Target, prefoldin subunit beta from Candidatus Woesearchaeota: MKTLQREKMDKETQEKINQLQLIEHNMHNISSQKQQFHNQLLEIESALSELKDRTSAFKIIGNIMVETEKAVLEQDLQSKKETIELRIKTFEKQEEKFKKKAEELQQDVLSKIKRD

Starting binder, a 72-residue minibinder: MKEKEKIIKVLIKQIERALKQQKKMTKIIREIAAKPGPDPPQRLRDLEQEISELKRQQIQILQQLLQLIQKM

Predicted starting complex, target first:
């Protein structure tokens, strides 16, 4: 005989499995976005490394190449680097929160299944 | 009746084995991240993808387990 208490627990367990699926989807999206920012960071670090040995630099505005001061370009690239690093850290914090929640949900579901 | 109980035990063992493997991979990822190069290496991306696949498989197994238990 299936009790109302058992039926309520089965619904709660199914809801936790649904939450696990959503969390995994969200973590996959965050990982993809983080990878795109890491790729941008690689390009910026390469540009900064190349600028160390140069005395002049150029940037493209529209279709026109314009000479710019090395120090200004280095400052702009360094500012972009710092912004991207902050965004990566934000994504890492979000991933850690989702990872902890998923671990709690999975342990809860598995322990309920083992008690049967 | 007895066959369902055997299947449930096998599925539980599969989840526990996957959790152990996932913990090993997470430890390796943490060690790689603690030795900072400027970039995450391709190996780090491959490991994260493998963990994501293991997690998806575990969720499918949990769903199967709940369905089997509900039919008992």
């Amino acid at each position: 005989m299936k009790t109302l208490q058992r039926e309520k627990m089965d619904k709660e367990t199914q809801e936790k499995i649904n939450q696990l699926q959503l969390i995994e989807h969200n973590m996959h999206n965050i990982s993809s976005q983080k990878q795109q920012f890491h790729n941008q960071l690689l390009e910026i670090e390469s540009a900064l490394s190349e600028l160390k040995d140069r005395t002049s630099a150029f940037k493209i505005i529209g279709n026109i190449m314009v000479e710019t001061e090395k120090a200004v370009l280095e400052q702009d690239l360094q500012s972009k680097k710092e912004t991207i690093e902050l965004r990566i850290k934000t994504f890492e914090k979000q991933e850690e929160k989702f990872k902890k929640k998923a671990e709690e949900l999975q342990q809860d579901v598995l322990s309920k299944i083992k008690r049967d | 009746m007895k066959e369902k109980e055997k299947i449930i035990k096998v599925l539980i063992k599969q989840i526990e084995r996957a959790l152990k493997q996932q913990k090993k991979m997470t430890k390796i990822i943490r060690e790689i991240a603690a030795k900072p190069g400027p970039d995450p290496p391709q190996r780090l991306r491959d490991l994260e993808q493998e963990i994501s696949e293991l997690k998806r498989q575990q969720i499918q197994i949990l769903q199967q387990l709940l369905q089997l238990i509900q039919k008992m």

The site spans two helical stretches of the target. The binder's second helix lies along target residues T13 to H28 and also reaches Q106 to D116, while its first helix meets target L110 and K114. All structures and effects here are computed by structure prediction rather than measured.

## Mutant 1: S52->R

Binder S52, in the second helix, hydrogen-bonds to target E24. Does S52->R improve binding over the starting design?

Prediction: Yes, binding improves. The arginine forms a salt bridge with target E24 and rests against M27. Its length and charge probably let it use surface that serine cannot reach. This mutant becomes the best design so far.

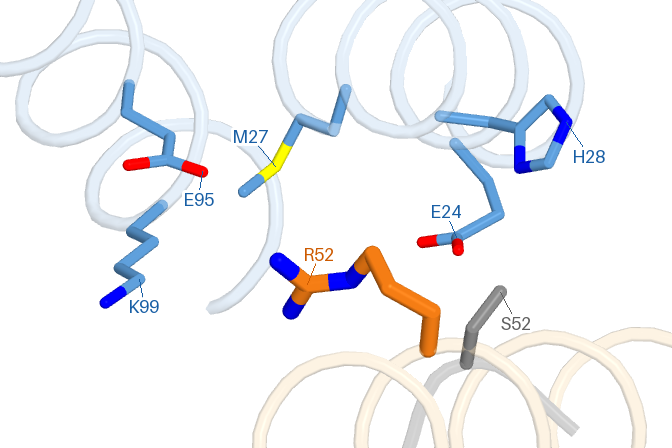
S52->R near target E24, M27 and H28, with the old side chain in gray, the new one in orange and target residues in blue. The close-ups each come from a single predicted structure, whose polar contacts are dashed; the description keeps to bonds found in a majority of the models.

## Mutant 2: R52->M

Binder R52 now pairs with target E24 and touches M27. Does the binder bind better with R52->M?

Prediction: No, about the same. Methionine gives up the salt bridge and lies against target H28. A long, uncharged side chain does as well here, which suggests that reach matters more than charge. R52 stays.

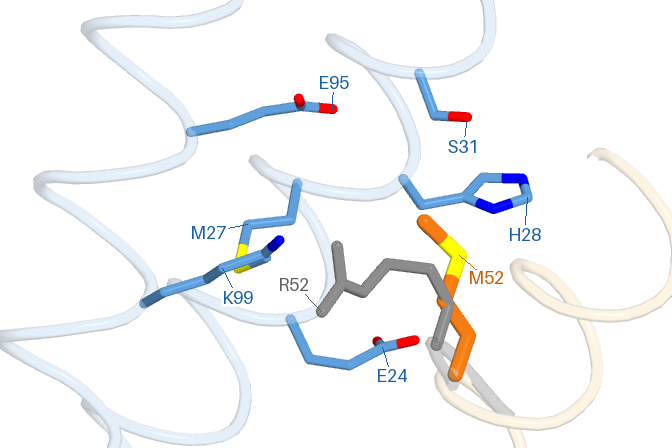
R52->M with target E24, M27 and H28.

## Mutant 3: E16->D

Binder E16, in the first helix, forms a salt bridge with target K114. Is the effect of E16->D on affinity positive, negative or null?

Prediction: Null. Aspartate is one carbon shorter but makes the same salt bridge, presumably because the flexible lysine can meet either acid. E16 is kept.

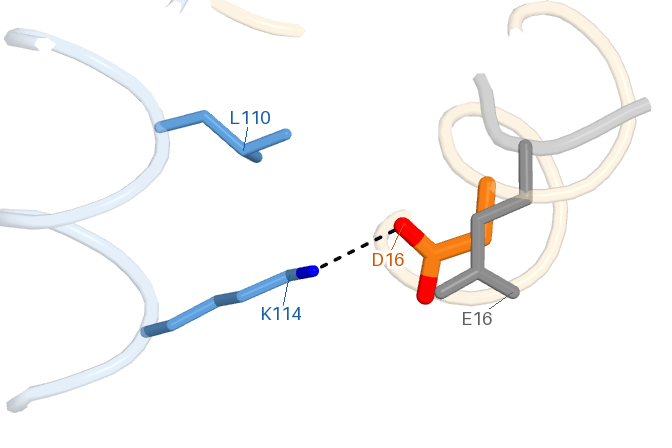
E16->D beside target L110 and K114.

## Mutant 4: Q58->H

Binder Q58, in the second helix, hydrogen-bonds to target Q106. Does Q58->H compromise recognition of the target?

Prediction: Yes, severely. Histidine only grazes target Q106. Binder R56 also loses its packing and salt bridge with target E24, and binder Q63 leaves target I17. New contacts, from binder I12 to target I113 and binder K55 to target E24, do not compensate. The rigid ring probably cannot place a hydrogen-bonding group where glutamine does. Q58 stays.

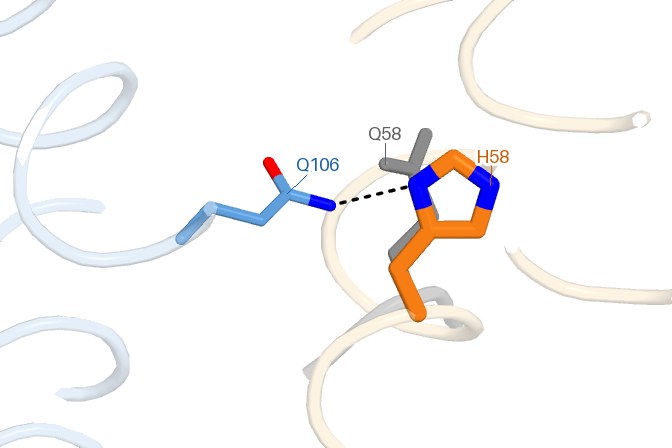
Q58->H next to target Q106.

## Mutant 5: L62->Y

Binder L62, in the second helix, sits against target I17 and V109, bridging the two stretches. Does L62->Y retain, exceed or fall short of the binding of the best design so far?

Prediction: It falls short. Tyrosine keeps both contacts and adds target L20 and Q106, while binder I12 picks up target I113. However, binder R56 again loses its hold on target E24. The bulky ring may disturb how the helix sits, so touching more residues need not mean a better fit. L62 is kept.

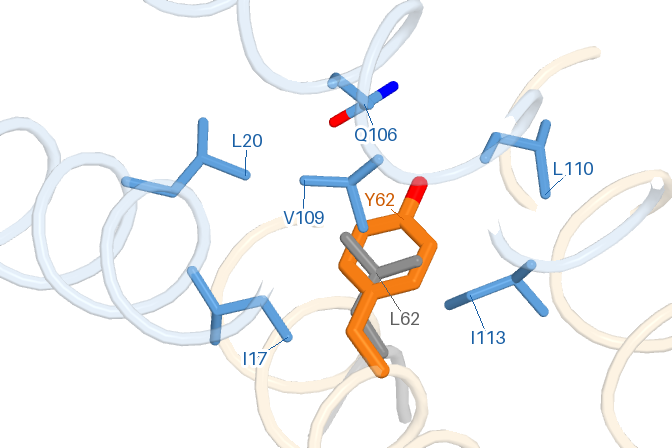
L62->Y among target I17, L20, Q106 and V109.

## Mutant 6: K55->P

Binder K55, within the second helix, only brushes target E24. What should we expect K55->P to do to the strength of binding, if anything?

Prediction: Probably weaken it greatly. No reliable bound arrangement emerges. Proline lacks the backbone NH needed for helical hydrogen bonding, so it likely distorts the helix that supplies most of the interface. The substitution is dropped.

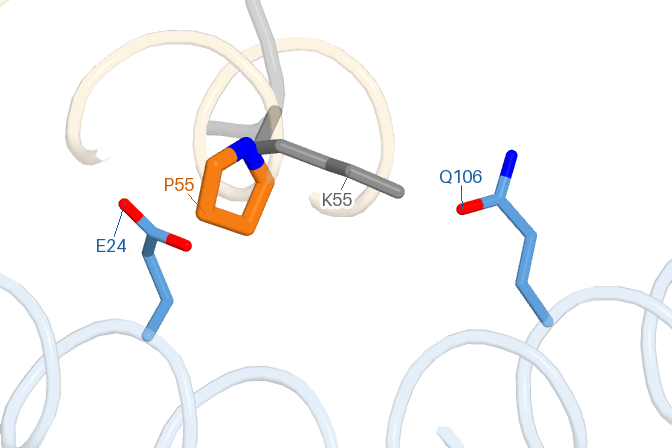
K55->P, overlaid on the earlier design's pose, with target E24 and Q106.

## Mutant 7: I8->K

Binder I8, in the first helix, has no lasting contact with the target. Compared with the best design so far, does the I8->K version show improved binding?

Prediction: Yes, binding improves. Lysine hydrogen-bonds to the backbone of target I113 and D116 and lies against I113. Its amine seems well suited to the end of the target helix, where backbone carbonyls tend to lack partners. K8 is carried forward with R52.

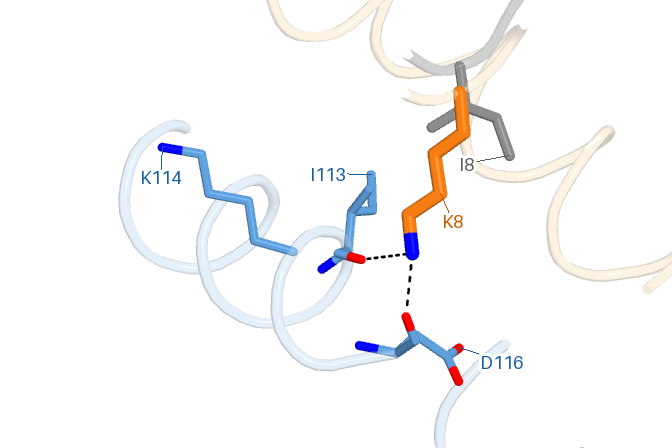
I8->K near target I113, K114 and D116.

## Mutant 8: I59->R

Binder I59, in the second helix, nestles against target L20, Q21 and E24. Does the binder bind better with I59->R?

Prediction: No, far worse. The model cannot place the binder with confidence. Although target E24 offers an opposite charge nearby, a long, charged side chain is probably hard to bury against target L20. I59 stays.

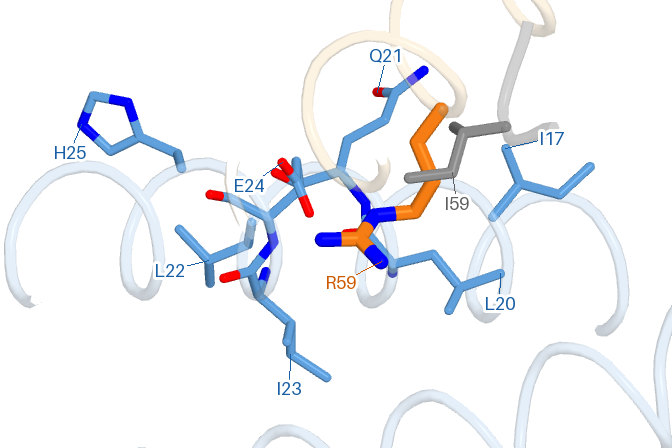
I59->R, superimposed on the earlier design's pose, among target L20, Q21 and E24.

## Mutant 9: K55->M

Binder K55 still makes only glancing contact with target E24. Is the effect of K55->M on affinity positive, negative or null?

Prediction: Positive. Methionine packs against target E24, M27 and A102, spanning both stretches. In the binder's first helix, I12 gains target I113, L19 leans on target Q106, and Q22 hydrogen-bonds to that same glutamine. Three interactions disappear: the salt bridge from binder R52 to target E24, the hydrogen bond from binder Q63 to target Q14, and the contact of binder L66 with target I17.

A flexible, nonpolar side chain that is comfortable in a helix probably fills this space better than lysine. M55 joins K8 and R52 in the best design so far.

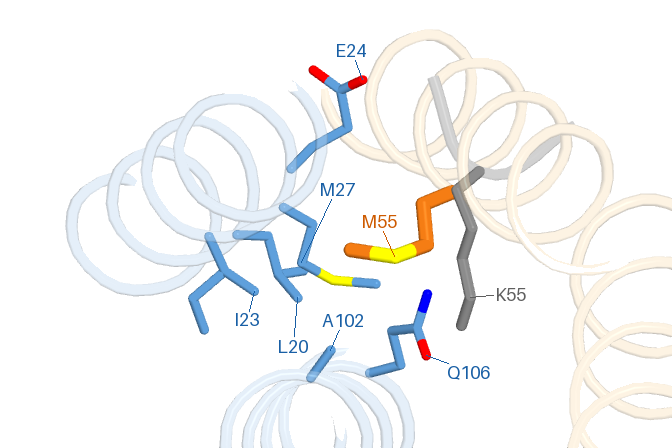
K55->M with target E24, M27, A102 and Q106.

## Mutant 10: R52->N

Binder R52 now rests on target M27 and H28. Does R52->N compromise recognition?

Prediction: Yes, badly, and no dependable pose is found. Asparagine is likely too short to cover the surface that arginine or methionine reaches, and it favors helices less. Length is unlikely to be the whole story, since the starting design docks with serine here. R52 stays.

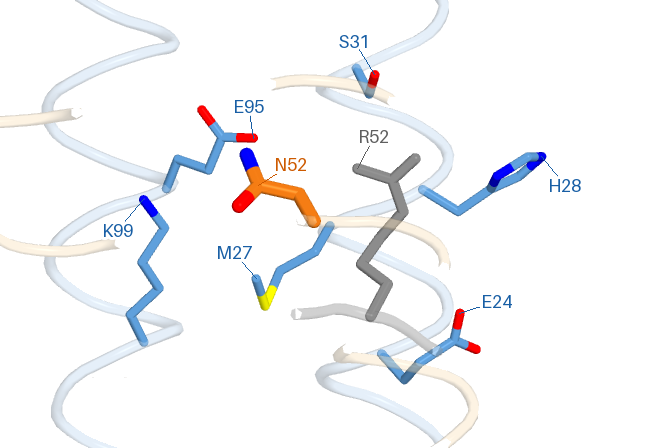
R52->N, laid onto the earlier design's pose, near target E24, M27 and H28.

## Mutant 11: L65->G

Binder L65, late in the second helix, packs against target I113. Does L65->G retain, exceed or fall short of the binding of the best design so far?

Prediction: It falls short. Glycine makes no steady contact with the target, though binder Q58 gains some packing on target Q106. Removing the side chain costs a hydrophobic contact and may also loosen the helix. L65 is kept.

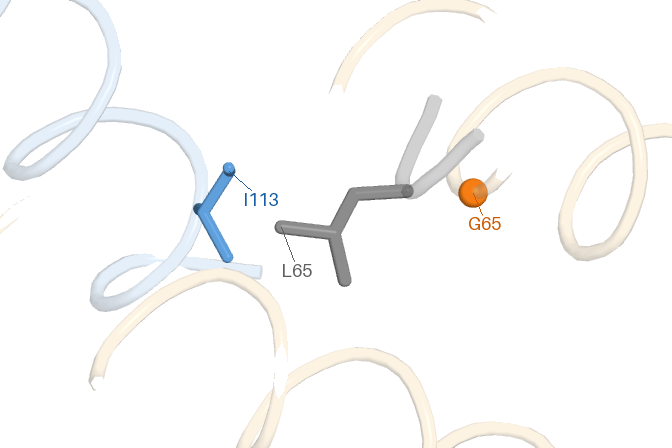
L65->G opposite target I113.

## Mutant 12: P38->Q

Binder P38 lies in the loop between the helices and has no stable contact with the target. What should we expect P38->Q to do to binding strength, if anything?

Prediction: Probably weaken it. Glutamine makes no stable contact either, and the only change noted is that binder L66 regains target I17. The contacts do not explain the decline, though proline may help by stiffening the loop. P38 stays.

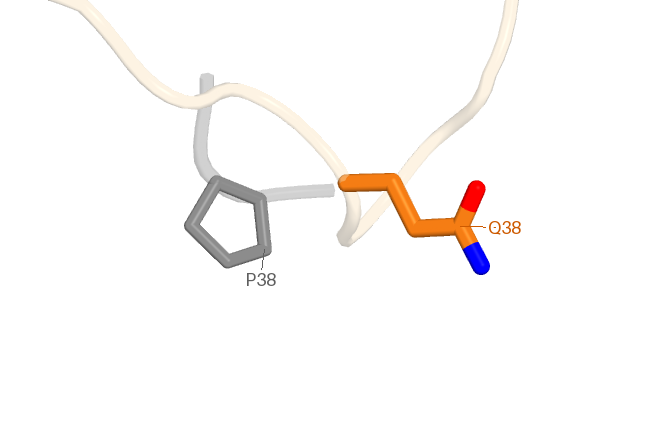
P38->Q, with the old binder laid onto the new pose and no target residue close enough to draw.

## Mutant 13: I59->R

With M55 in place, binder I59 touches target L20 and Q21. In this setting, does I59->R improve on the binding of the best design so far?

Prediction: No, binding declines sharply, again without a trustworthy pose. The same result in two backgrounds supports the inference that this spot suits a compact, nonpolar side chain. I59 is kept.

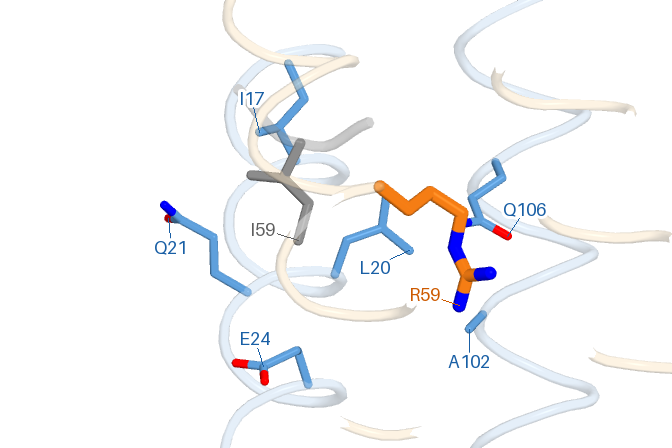
I59->R, placed on the earlier design's pose, with target I17, L20, Q21 and E24.

## Mutant 14: R56->A

Binder R56, in the second helix, packs against target E24 and forms a salt bridge with it. Does the binder bind better with R56->A?

Prediction: No, much worse. The complex has no convincing arrangement. Alanine suits helices well, so the missing charge and reach are the likelier cause. Mutants 4 and 5, which lose this same pairing, are consistent with that reading. R56 stays.

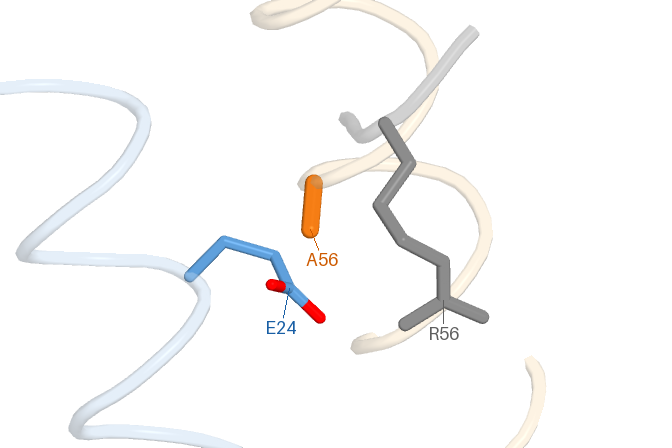
R56->A, overlaid on the earlier design's pose, facing target E24.

## Mutant 15: L66->I

Binder L66, near the end of the second helix, touches target D10, T13 and Q14. Is the effect of L66->I on affinity positive, negative or null?

Prediction: Null. Isoleucine rests on target T13 and I17, while binder Q63 loses its contact with target I17. This patch appears to accept either shape of hydrophobic side chain. L66 is kept.

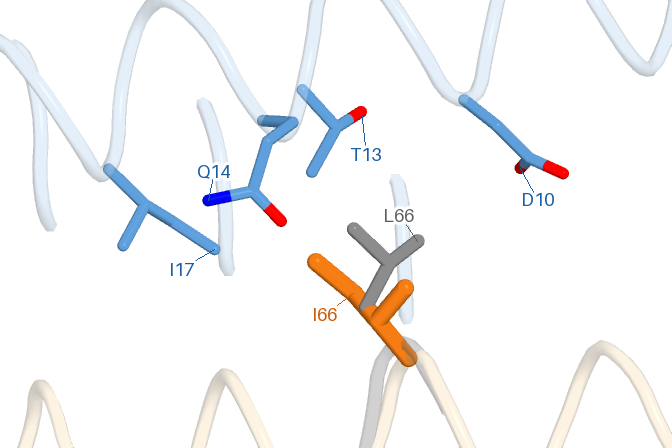
L66->I among target D10, T13, Q14 and I17.

## Mutant 16: Q70->N

Binder Q70, at the end of the second helix, lies against target K2. Does Q70->N compromise recognition?

Prediction: Yes, severely. Asparagine makes no lasting contact, the binder shifts on the target, and binder L66 loses target D10 and T13. The shorter side chain may no longer steady this end of the interface, although one lost contact hardly explains so large an effect. Q70 stays.

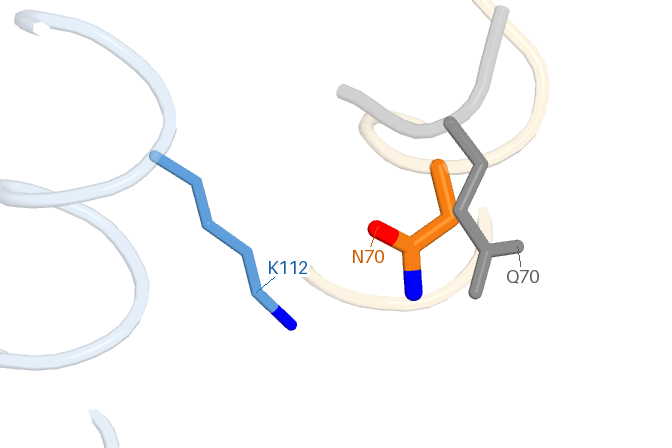
Q70->N, with the old binder laid onto the new pose and target K112 drawn.

## What the predictions favor

The best design overall is mutant 9, which combines S52->R, I8->K and K55->M. It is predicted to bind far better than the starting design, with a confidently modelled interface.

Final binder: MKEKEKIKKVLIKQIERALKQQKKMTKIIREIAAKPGPDPPQRLRDLEQEIRELMRQQIQILQQLLQLIQKM

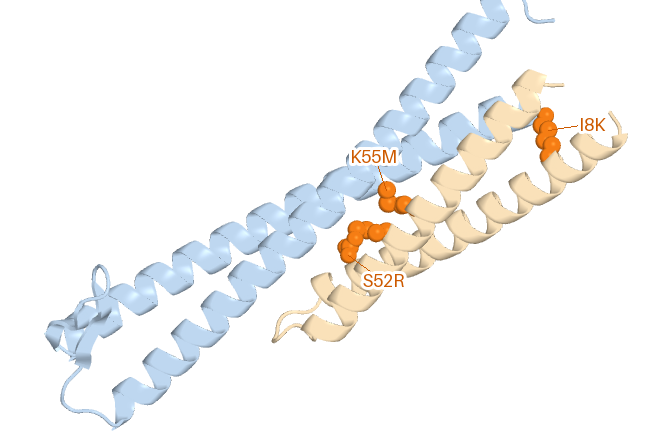
The final complex, with the target in pale blue, the binder in pale orange and the side chains that differ from the start as orange spheres.

The predictions favor an intact second helix with a nonpolar face spanning both target stretches. Binder M55 covers target M27 and A102, I59 meets target L20, L62 bridges target I17 and V109, and L65 rests on target I113. At binder position 66, leucine and isoleucine serve equally well.

Around that core, they favor arginine at binder position 56 for target E24, glutamine at 58 for target Q106, and a long side chain at 52 near target M27 and H28. Glutamine is preferred to asparagine at 70, and proline to glutamine at 38, for less certain reasons. On the first helix, they favor lysine at 8 for the backbone of target I113 and D116, and accept either acid at 16 opposite target K114.

The changes to avoid in the binder, by these predictions, are proline at 55, arginine at 59, histidine at 58, tyrosine at 62, and shortened side chains at 52, 56, 65 and 70.